Interface edits in a nanobody against a DUF4893 domain-containing protein

The starting design is a 124-residue nanobody (VHH) that lies across helices and strands of its target, a DUF4893 domain-containing protein from Alphaproteobacteria. Every structure and binding outcome described here is computed, not measured.

Target sequence: MSALLAISLVAATAPAPSPLFAAFKAACFDLKTSDGESAFDKVAPAAKAAGWTEVAEADADPRIAGIVAKGREAMREEEPDAQVSGQVFRHSFDGRTAWLVTSRFVAKEGYWGDGCRAYDLDLPAAPPREEIDGWVGSAPTGVQASGTATKRLWEPWQKGVSLEITYVPRDHPLGTSYGIQGLVLVSQSIGGF

Starting nanobody: QVQLVESGGGLVQPGGSLRLSCAASGFNFDDYRMNWVRQPPGKGLEWVSGIIGELSWITYADSVEGRFTIIRDNDKKMVYLQMTSLKTEDTAVYYCARENVYFSVRRLGGFNVEGQGTQVTVSS

Folding the sequences together gives this model.
Amino acid sequence: MSALLAISLVAATAPAPSPLFAAFKAACFDLKTSDGESAFDKVAPAAKAAGWTEVAEADADPRIAGIVAKGREAMREEEPDAQVSGQVFRHSFDGRTAWLVTSRFVAKEGYWGDGCRAYDLDLPAAPPREEIDGWVGSAPTGVQASGTATKRLWEPWQKGVSLEITYVPRDHPLGTSYGIQGLVLVSQSIGGF
Amino acid sequence: QVQLVESGGGLVQPGGSLRLSCAASGFNFDDYRMNWVRQPPGKGLEWVSGIIGELSWITYADSVEGRFTIIRDNDKKMVYLQMTSLKTEDTAVYYCARENVYFSVRRLGGFNVEGQGTQVTVSS
């Protein structure tokens, strides 16, 4: 007697809006284990396996180096005694360089925060929202807009991990005032408290 | 020393108005998203509104949109919440909270409350 069971339709995400999305997910989706512990130590190996190449911060695009420096400054201001680490990676898609920035923060008290951020600073137009939401596989839990700049949030993207997808068009005040422009994908996780 | 000092709360009747203030010091104010969060009696913190820059990115919770206005003055290091058409469910302690534009580990459902807050009571 052959027990031929058809595999039930498995929930599958739609194709990524661009290769950057898939490369981001490969590095940044699994920030937290099923028991709620940090999986940050898996991020760099996963990024390299997905084609990201580590670079020294000084060799990154000056806009990326500026963002990283500001983030480090913020960490020192908020938690002077925290252990702080992170890496910068680059990749190439459609003739543009994309950047991945990872960060880890461990407070003296033991709580921690992990971040995984991809940037395509020169992307000329936002991907269609339907392609973004289809790829994530669910509607965002929050949507924000400021003129033509948009942000879509999933809290959670998966248990204990958030996702934020932002597009800031050229000449928007966020870009001119903060250096944040183009497409930005962010996952974050916290724990240890 | 980071300080966020909230003021302007009080007792008001339904339909009334209040303007809350948040005076900030001890950090690079311009690099922070500033938020109003509130804690209703016996409940956890609830996000109300947020602002990046003076006009760059302004957002509201659905429950307050159209009634509340967030305002920011970078020169004075102040954030305001103009509240109108107040309802009894707006009764809460209101706090301002900061989130660095370039780095934050508080995004997952938490805000770090750093001030004492200001009480808003809406009651007939």
């Amino acid at each position: 007697m052959s027990a031929l069971l058809a595999i039930s339709l498995v929930a599958a995400t739609a194709p990524a809006p661009s290769p950057l999305f898939a490369a981001f997910k490969a590095a940044c989706f699994d920030l937290k284990t099923s028991d709620g512990e940090s999986a940050f130590d898996k991020v760099a190996p996963a990024a390299k396996a997905a084609g990201w190449t580590e670079v020294a911060e000084a060799d990154a695009d000056p806009r990326i180096a500026g963002i990283v420096a500001k983030g480090r400054e913020a960490m020192r201001e908020e938690e002077p005694d925290a252990q702080v680490s992170g890496q910068v990676f680059r990749h190439s898609f459609d003739g543009r360089t994309a950047w991945l920035v990872t960060s880890r923060f461990v407070a003296k008290e033991g709580y921690w925060g992990d971040g995984c951020r991809a940037y395509d600073l020169d992307l000329p137009a936002a991907p269609p929202r339907e392609e973004i939401d289809g790829w994530v596989g669910s509607a965002p839990t929050g949507v924000q807009a400021s003129g033509t700049a948009t942000k879509r949030l999933w809290e959670p993207w998966q248990k204990g991990v958030s996702l934020e997808i932002t597009y800031v068009p050229r000449d928007h005040p966020l870009g001119t005032s903060y250096g944040i422009q183009g497409l930005v994908l962010v996952s974050q996780s916290i724990g240890g408290f | 020393q980071v300080q966020l000092v909230e003021s302007g709360g009080g007792l008001v009747q339904p339909g009334g108005s209040l303007r809350l203030s948040c005076a900030a010091s001890g950090f690079n104010f311009d690099d922070y998203r500033m938020n109003w969060v509130r804690q209703p009696p016996g409940k956890g913190l609830e996000w109300v509104s947020g602002i990046i820059g003076e006009l760059s990115w302004i957002t509201y919770a659905d429950s307050v949109e159209g009634r509340f206005t967030i305002i920011r003055d970078n020169d004075k290091k102040m954030v305001y919440l103009q509240m109108t058409s107040l309802k009894t469910e707006d009764t809460a302690v209101y706090y301002c909270a900061r989130e660095n534009v370039y780095f934050s580990v508080r995004r997952l459902g938490g805000f770090n409350v750093e001030g004492q807050g200001t009480q808003v009571t809406v009651s007939s």

Numbering is sequential along each chain and follows no antibody scheme. In the binder's third loop, Y102 rests against target I67, K70 and Y178, and F103 against target G71, A74, M75 and F105. Binder W57 covers the target strands around Q144 to K151, while binder D31 forms a salt bridge with target K70. Each variant is compared with the best design so far, called the working design.

Variant 1 changes R to K at position 106, R to H at 107 and L to E at 108. Predicted affinity is about the same, and the edits are not kept. Binder K106 gains a salt bridge to target E155, while positions 107 and 108 let go of target Q188 and I190. The gain and losses may offset each other.

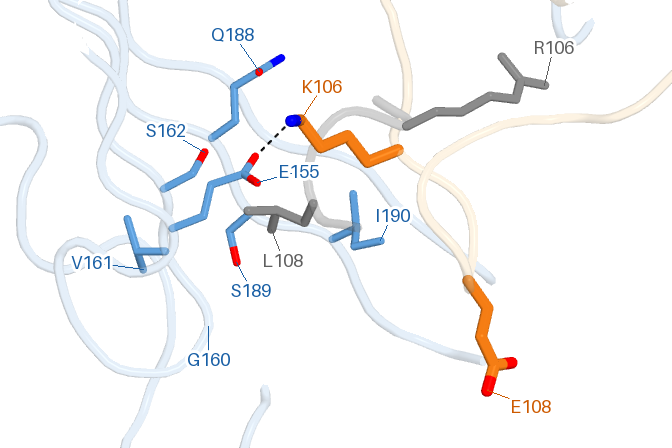
R to K at 106 and L to E at 108 near target E155, Q188 and I190, with old side chains gray, new ones orange and target residues blue. Each close-up shows one of several predicted models, with close polar atoms joined by dashes; the text goes by what most predictions agree on, which may be fewer bonds.

Variant 2 combines W to Q at position 57, Y to V at 102 and V to Y at 105. It is predicted to bind far worse, with no reliable placement on the target. Removing the rings that covered the target strands and the site around target I67 and Y178 is a plausible cause, though the edits cannot be separated.

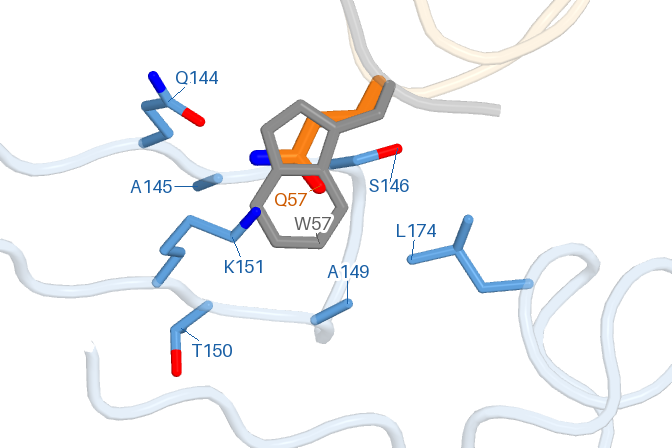
W to Q at 57, laid onto the earlier pose beside target Q144, K151 and L174.

Variant 3 carries Y to R at position 32, G to R at 53 and Y to F at 102, which together are expected to reduce affinity sharply. Its position is too uncertain to assign new contacts. Phenylalanine lacks the hydroxyl that probably bonded to the backbone of target Y178, and arginine may be too bulky where binder G53 grazed that same residue.

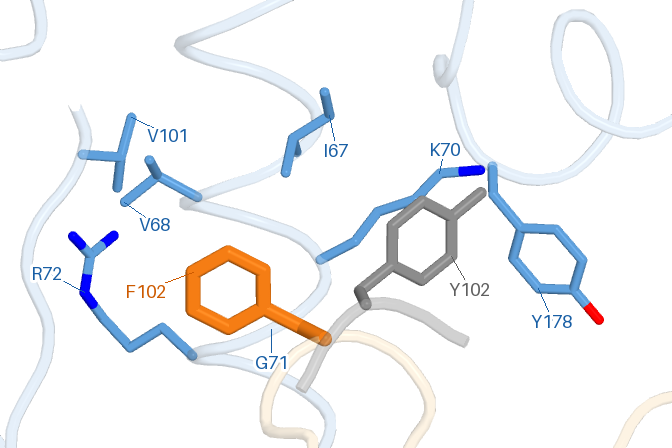
Y to F at 102 among target I67, K70 and Y178.

Variant 4 changes T to K at position 59 and R to E at 107. Predicted binding is much worse, and no dependable arrangement emerges. Binder T59 had touched target Q144, and R107 had hydrogen-bonded to target Q188. Glutamate might also be repelled by target E155 and E164.

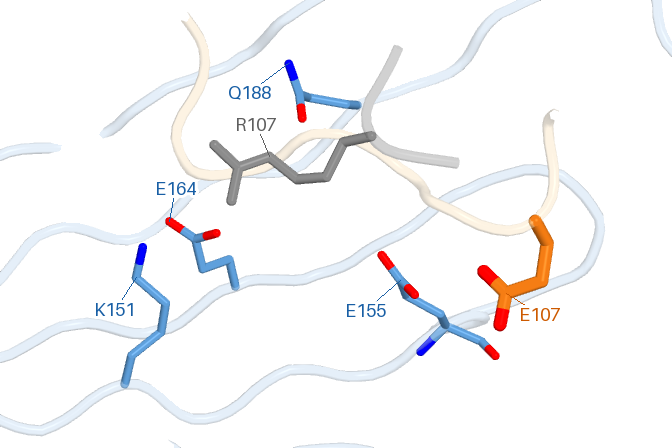
R to E at 107, superimposed on the earlier pose with target E155, E164 and Q188.

Variant 5 pairs D to I at position 31 with W to V at 57. A large reduction in affinity is expected, and the binding geometry is uncertain. Isoleucine cannot keep the salt bridge to target K70, and valine is probably too small to cover the strand surface beneath the tryptophan.

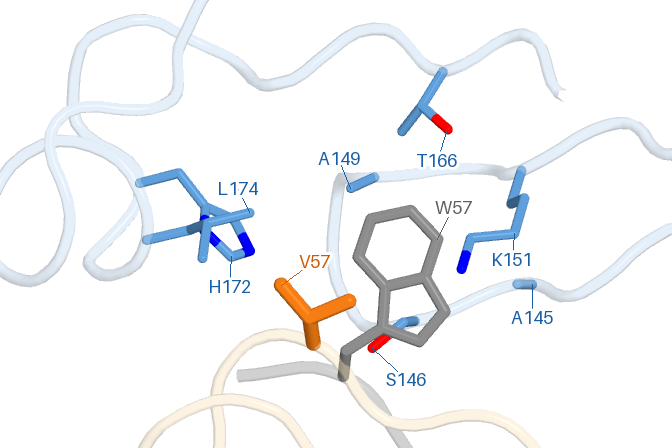
W to V at 57 beside target S146, A149, K151 and L174.

Variant 6 introduces Y to H at position 102 and L to H at 108, and is predicted to bind worse. Binder H102 still meets target K70 and Y178 but loses I67 and the backbone hydrogen bond, while H108 only brushes target I190. The salt bridge from binder D31 also disappears. A smaller, more polar ring seems to fill the site at 102 less well.

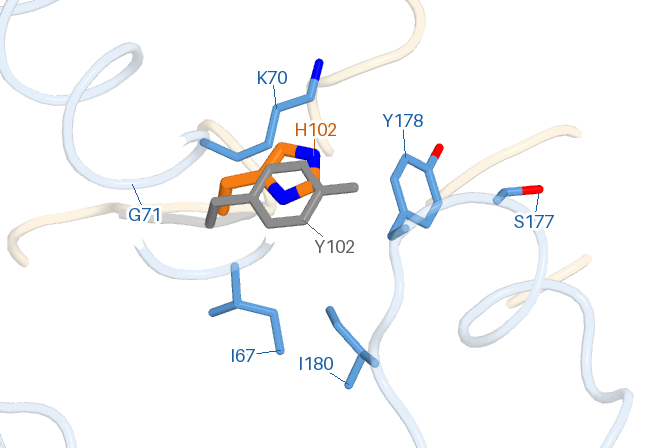
Y to H at 102 with target I67, K70, Y178 and I180.

Variant 7 makes the edits D to I at position 31 and F to M at 103. These are expected to reduce affinity. Binder I31 trades the salt bridge for contact with target E73 and A74. Binder M103 keeps target G71 and reaches R72 and S103, but leaves A74, M75 and F105. Either the lost charge pair or the lost aromatic packing could be responsible.

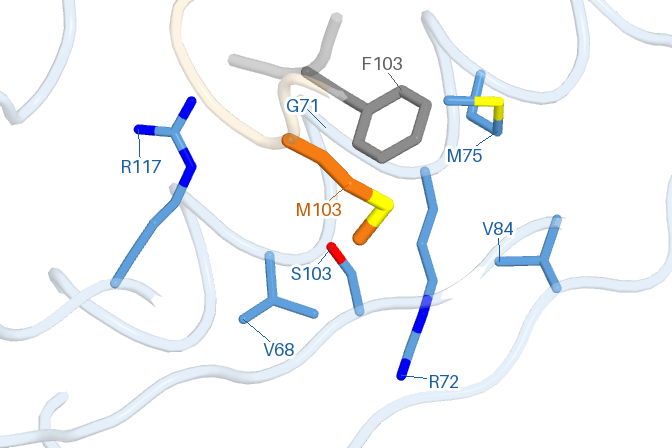
F to M at 103 near target G71, R72, M75 and S103.

Variant 8 changes Y to F at position 32, R to K at 33 and Y to N at 102. It is predicted to bind far worse and cannot be placed with confidence. Asparagine is probably too short and polar to replace the ring against target I67 and Y178, and binder F32 has no hydroxyl to offer target E77.

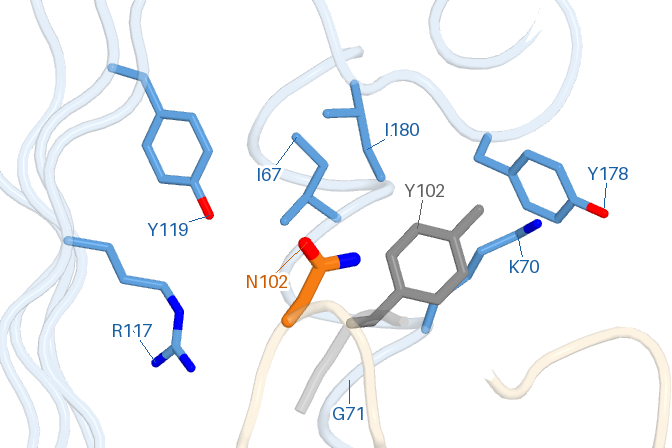
Y to N at 102 among target I67, K70, R117 and Y178.

Variant 9 combines S to I at position 56 with S to Y at 104. The pair is expected to enhance affinity and enters the working design. Both positions keep their backbone hydrogen bonds, to target S146 and Q188 respectively. Binder I56 adds hydrophobic contact with target P173, L174 and Y178, and Y104 adds a hydrogen bond to target E164. Each larger side chain appears to reach surface that serine left unused, so either may contribute.

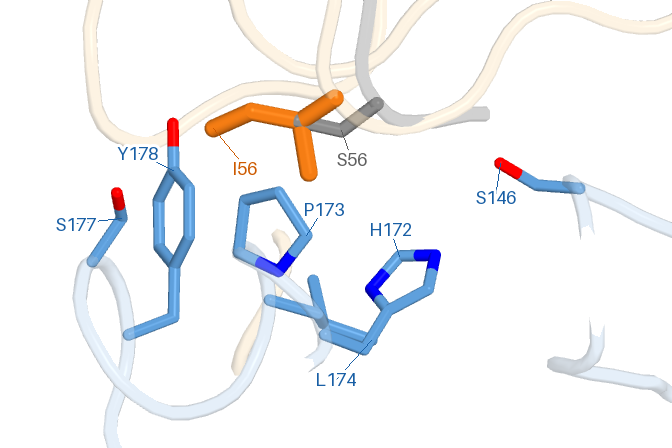
S to I at 56 beside target S146, P173, L174 and Y178.

Variant 10 carries N to V at position 100 and F to I at 103, and predicted binding is worse. Binder V100 touches target A74 as asparagine did. Binder I103, however, gives up the phenylalanine's hold on the target helix and only grazes target R117, suggesting that a short, branched side chain lacks the necessary reach.

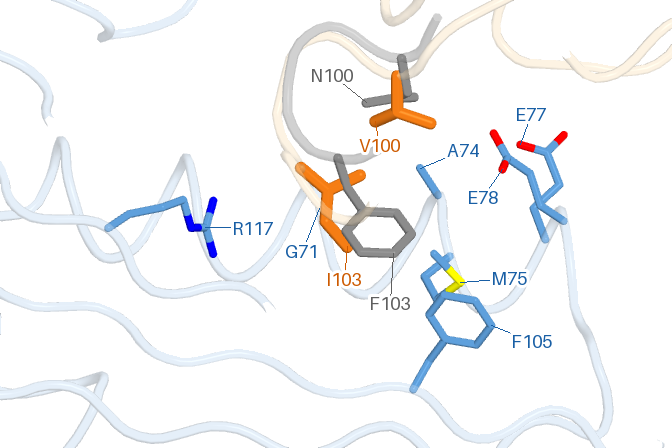
F to I at 103 and N to V at 100 with target G71, A74, M75 and R117.

Variant 11 changes V to S at position 105 and R to G at 106. Expected affinity is essentially unchanged, and the working design stays as it is. The binder loses valine's contact with target F105 and the salt bridges that R106 makes to target E155 and E164 in the working design. Both new residues merely skim target Q188. The contacts do not readily explain why these losses cost so little.

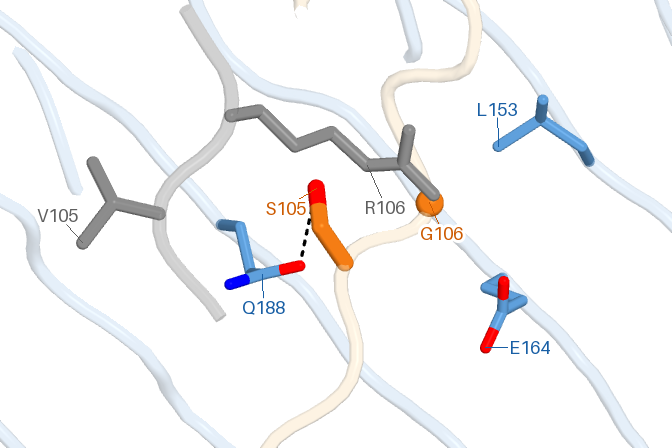
R to G at 106 and V to S at 105 near target L153, E164 and Q188, with the old binder laid onto the new pose.

Variant 12 introduces Y to W at position 102 and L to P at 108. It is predicted to bind better, and both edits are carried forward. Binder W102 retains tyrosine's contacts with target I67, K70, Y178 and I180, including the hydrogen bond to the Y178 backbone. The indole may fill this site more fully while still supplying a donor. Binder P108 meets target I190 and F193, where leucine no longer had a stable contact, and may also stiffen the loop.

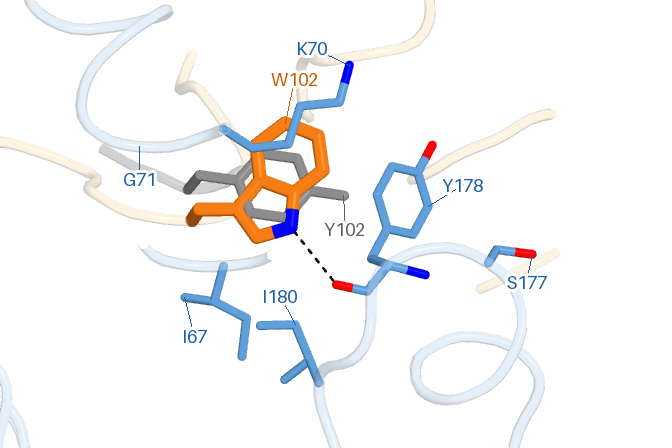
Y to W at 102 among target I67, K70, Y178 and I180.

Variant 13 combines D to K at position 30, Y to F at 32 and V to F at 105. Enhanced affinity is expected, and this becomes the working design. Where valine touched only target F105, the new ring also covers target M75 and G113 to G115, plausibly because glycines leave room for a flat side chain. Binder F32 exchanges a hydrogen bond to target E78 for broader packing along A74, E77 and E78. Binder K30 keeps the backbone bond to target Y178. Added packing may explain the gain, but no edit is isolated.

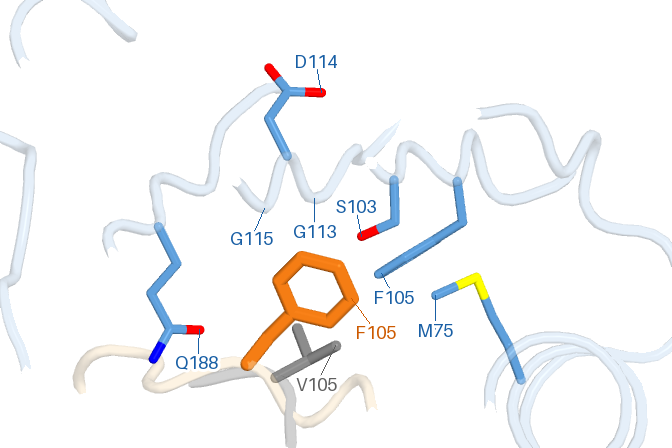
V to F at binder position 105 beside target M75, F105 and G113 to G115.

Variant 14 pairs N to G at position 100 with F to Q at 103 and is predicted to bind far worse. In the working design, binder F103 is surrounded by target V68, G71, R72, M75, V101, S103 and R117, of which glutamine retains only G71. Binder G100 keeps a backbone bond to target E78 but loses asparagine's side-chain bonds to G71 and E78. Together the edits probably loosen the loop's seat between helix and strands.

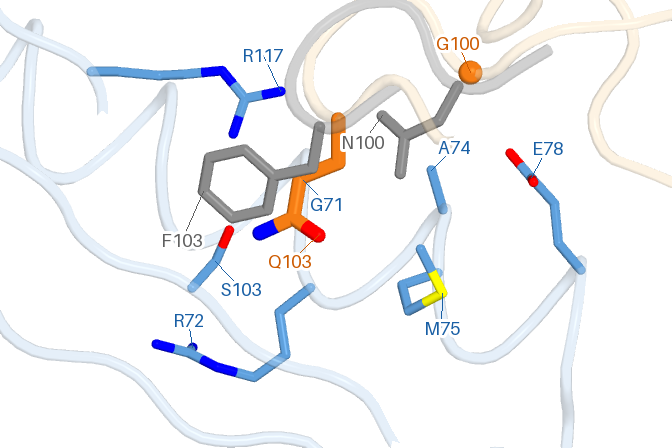
F to Q at 103 and N to G at 100 near target G71, M75, E78 and R117.

Variant 15 changes F to Y at position 32 and F to P at 105, which is expected to reduce affinity. Binder Y32 hydrogen-bonds to target E77 and E78 but packs less widely, and binder N28 loses its bonds to the same helix. Binder P105 picks up target Q188 and I190 while leaving M75 and G115. The new contacts apparently do not repay the lost ones.

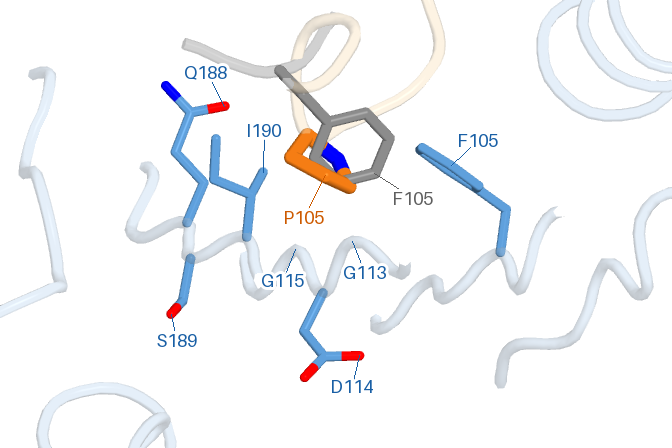
F to P at binder position 105 with target F105, G113, Q188 and I190.

Variant 16 carries F to E at position 103, F to Y at 105 and R to S at 106. Predicted binding is much worse. The loop rearranges: binder E103 leaves the phenylalanine's pocket for a salt bridge with target K151, close to the like-charged target E164. Binder Y104 and Y105 shift toward target G71, and S106 bonds to target D114 and Q188. A charge that is poorly suited to the largely nonpolar pocket may drive this shift.

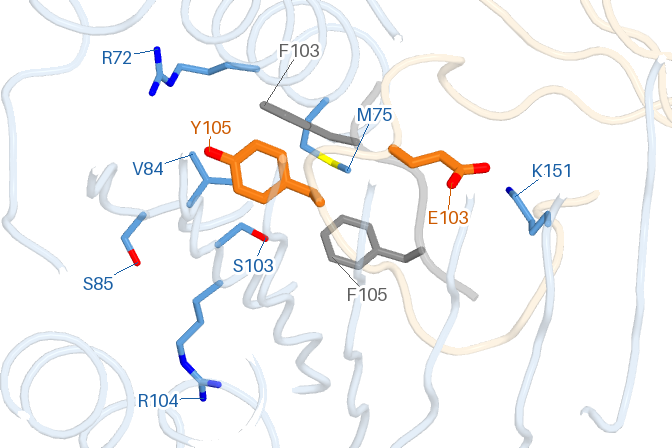
F to Y at 105 and F to E at 103 near target R72, M75 and K151, with the old binder laid onto the new pose.

Variant 17 introduces F to H at position 103, Y to R at 104 and R to K at 106. It is predicted to bind worse. Binder H103 hydrogen-bonds to target R117 and still touches G71 and M75, but loses V68, R72, V101 and S103. Binder R104 forms a salt bridge with target E164, and position 106 moves from target E155 to I190. The added polar bonds seem not to compensate for an emptier pocket.

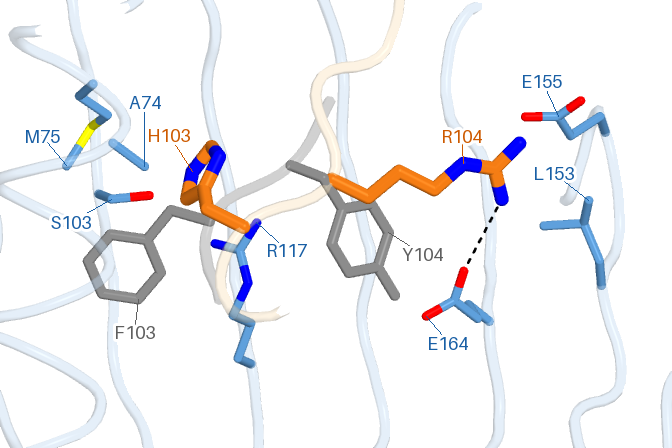
F to H at 103 and Y to R at 104 with target M75, R117 and E164.

The best design overall is variant 13, which is predicted to bind far better than the start and has a confidently modelled interface. It carries D to K at position 30, Y to F at 32, S to I at 56, Y to W at 102, S to Y at 104, V to F at 105 and L to P at 108.

Final nanobody: QVQLVESGGGLVQPGGSLRLSCAASGFNFKDFRMNWVRQPPGKGLEWVSGIIGELIWITYADSVEGRFTIIRDNDKKMVYLQMTSLKTEDTAVYYCARENVWFYFRRPGGFNVEGQGTQVTVSS

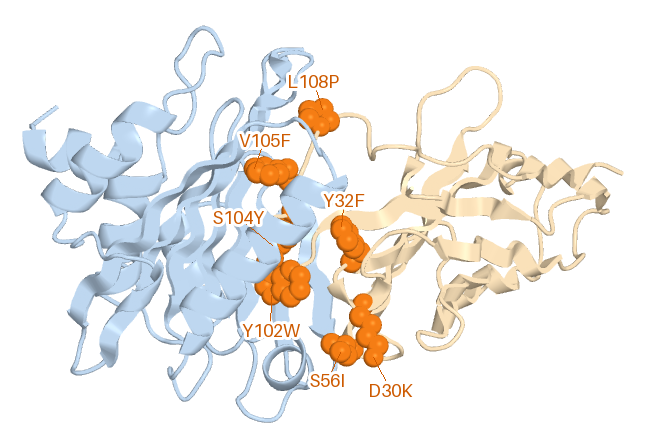
The final complex, with the target pale blue, the binder pale orange and side chains that differ from the start as orange spheres.

Against this target, the predictions favor an aromatic third loop. Binder position 102 suits a large ring with a hydrogen-bond donor for the backbone of target Y178, and position 103 suits phenylalanine between the helix and strands. Tyrosine at 104 reaches target E164, and phenylalanine at 105 covers target G113 to G115. Elsewhere, the favored binder has tryptophan at 57 on the strands, isoleucine at 56 near target L174 and phenylalanine at 32 along the helix, with polar support from its D31 and N100. Positions 106 to 108 appear more tolerant, although glutamate at 107 occurs in a variant predicted to bind far worse.

Because every variant combines edits, these preferences are inferences. The predictions argue most consistently against shrinking binder W57, putting a smaller or donor-free side chain at 102, and replacing F103 with an aliphatic, polar or charged residue, even when that creates a new hydrogen bond or salt bridge.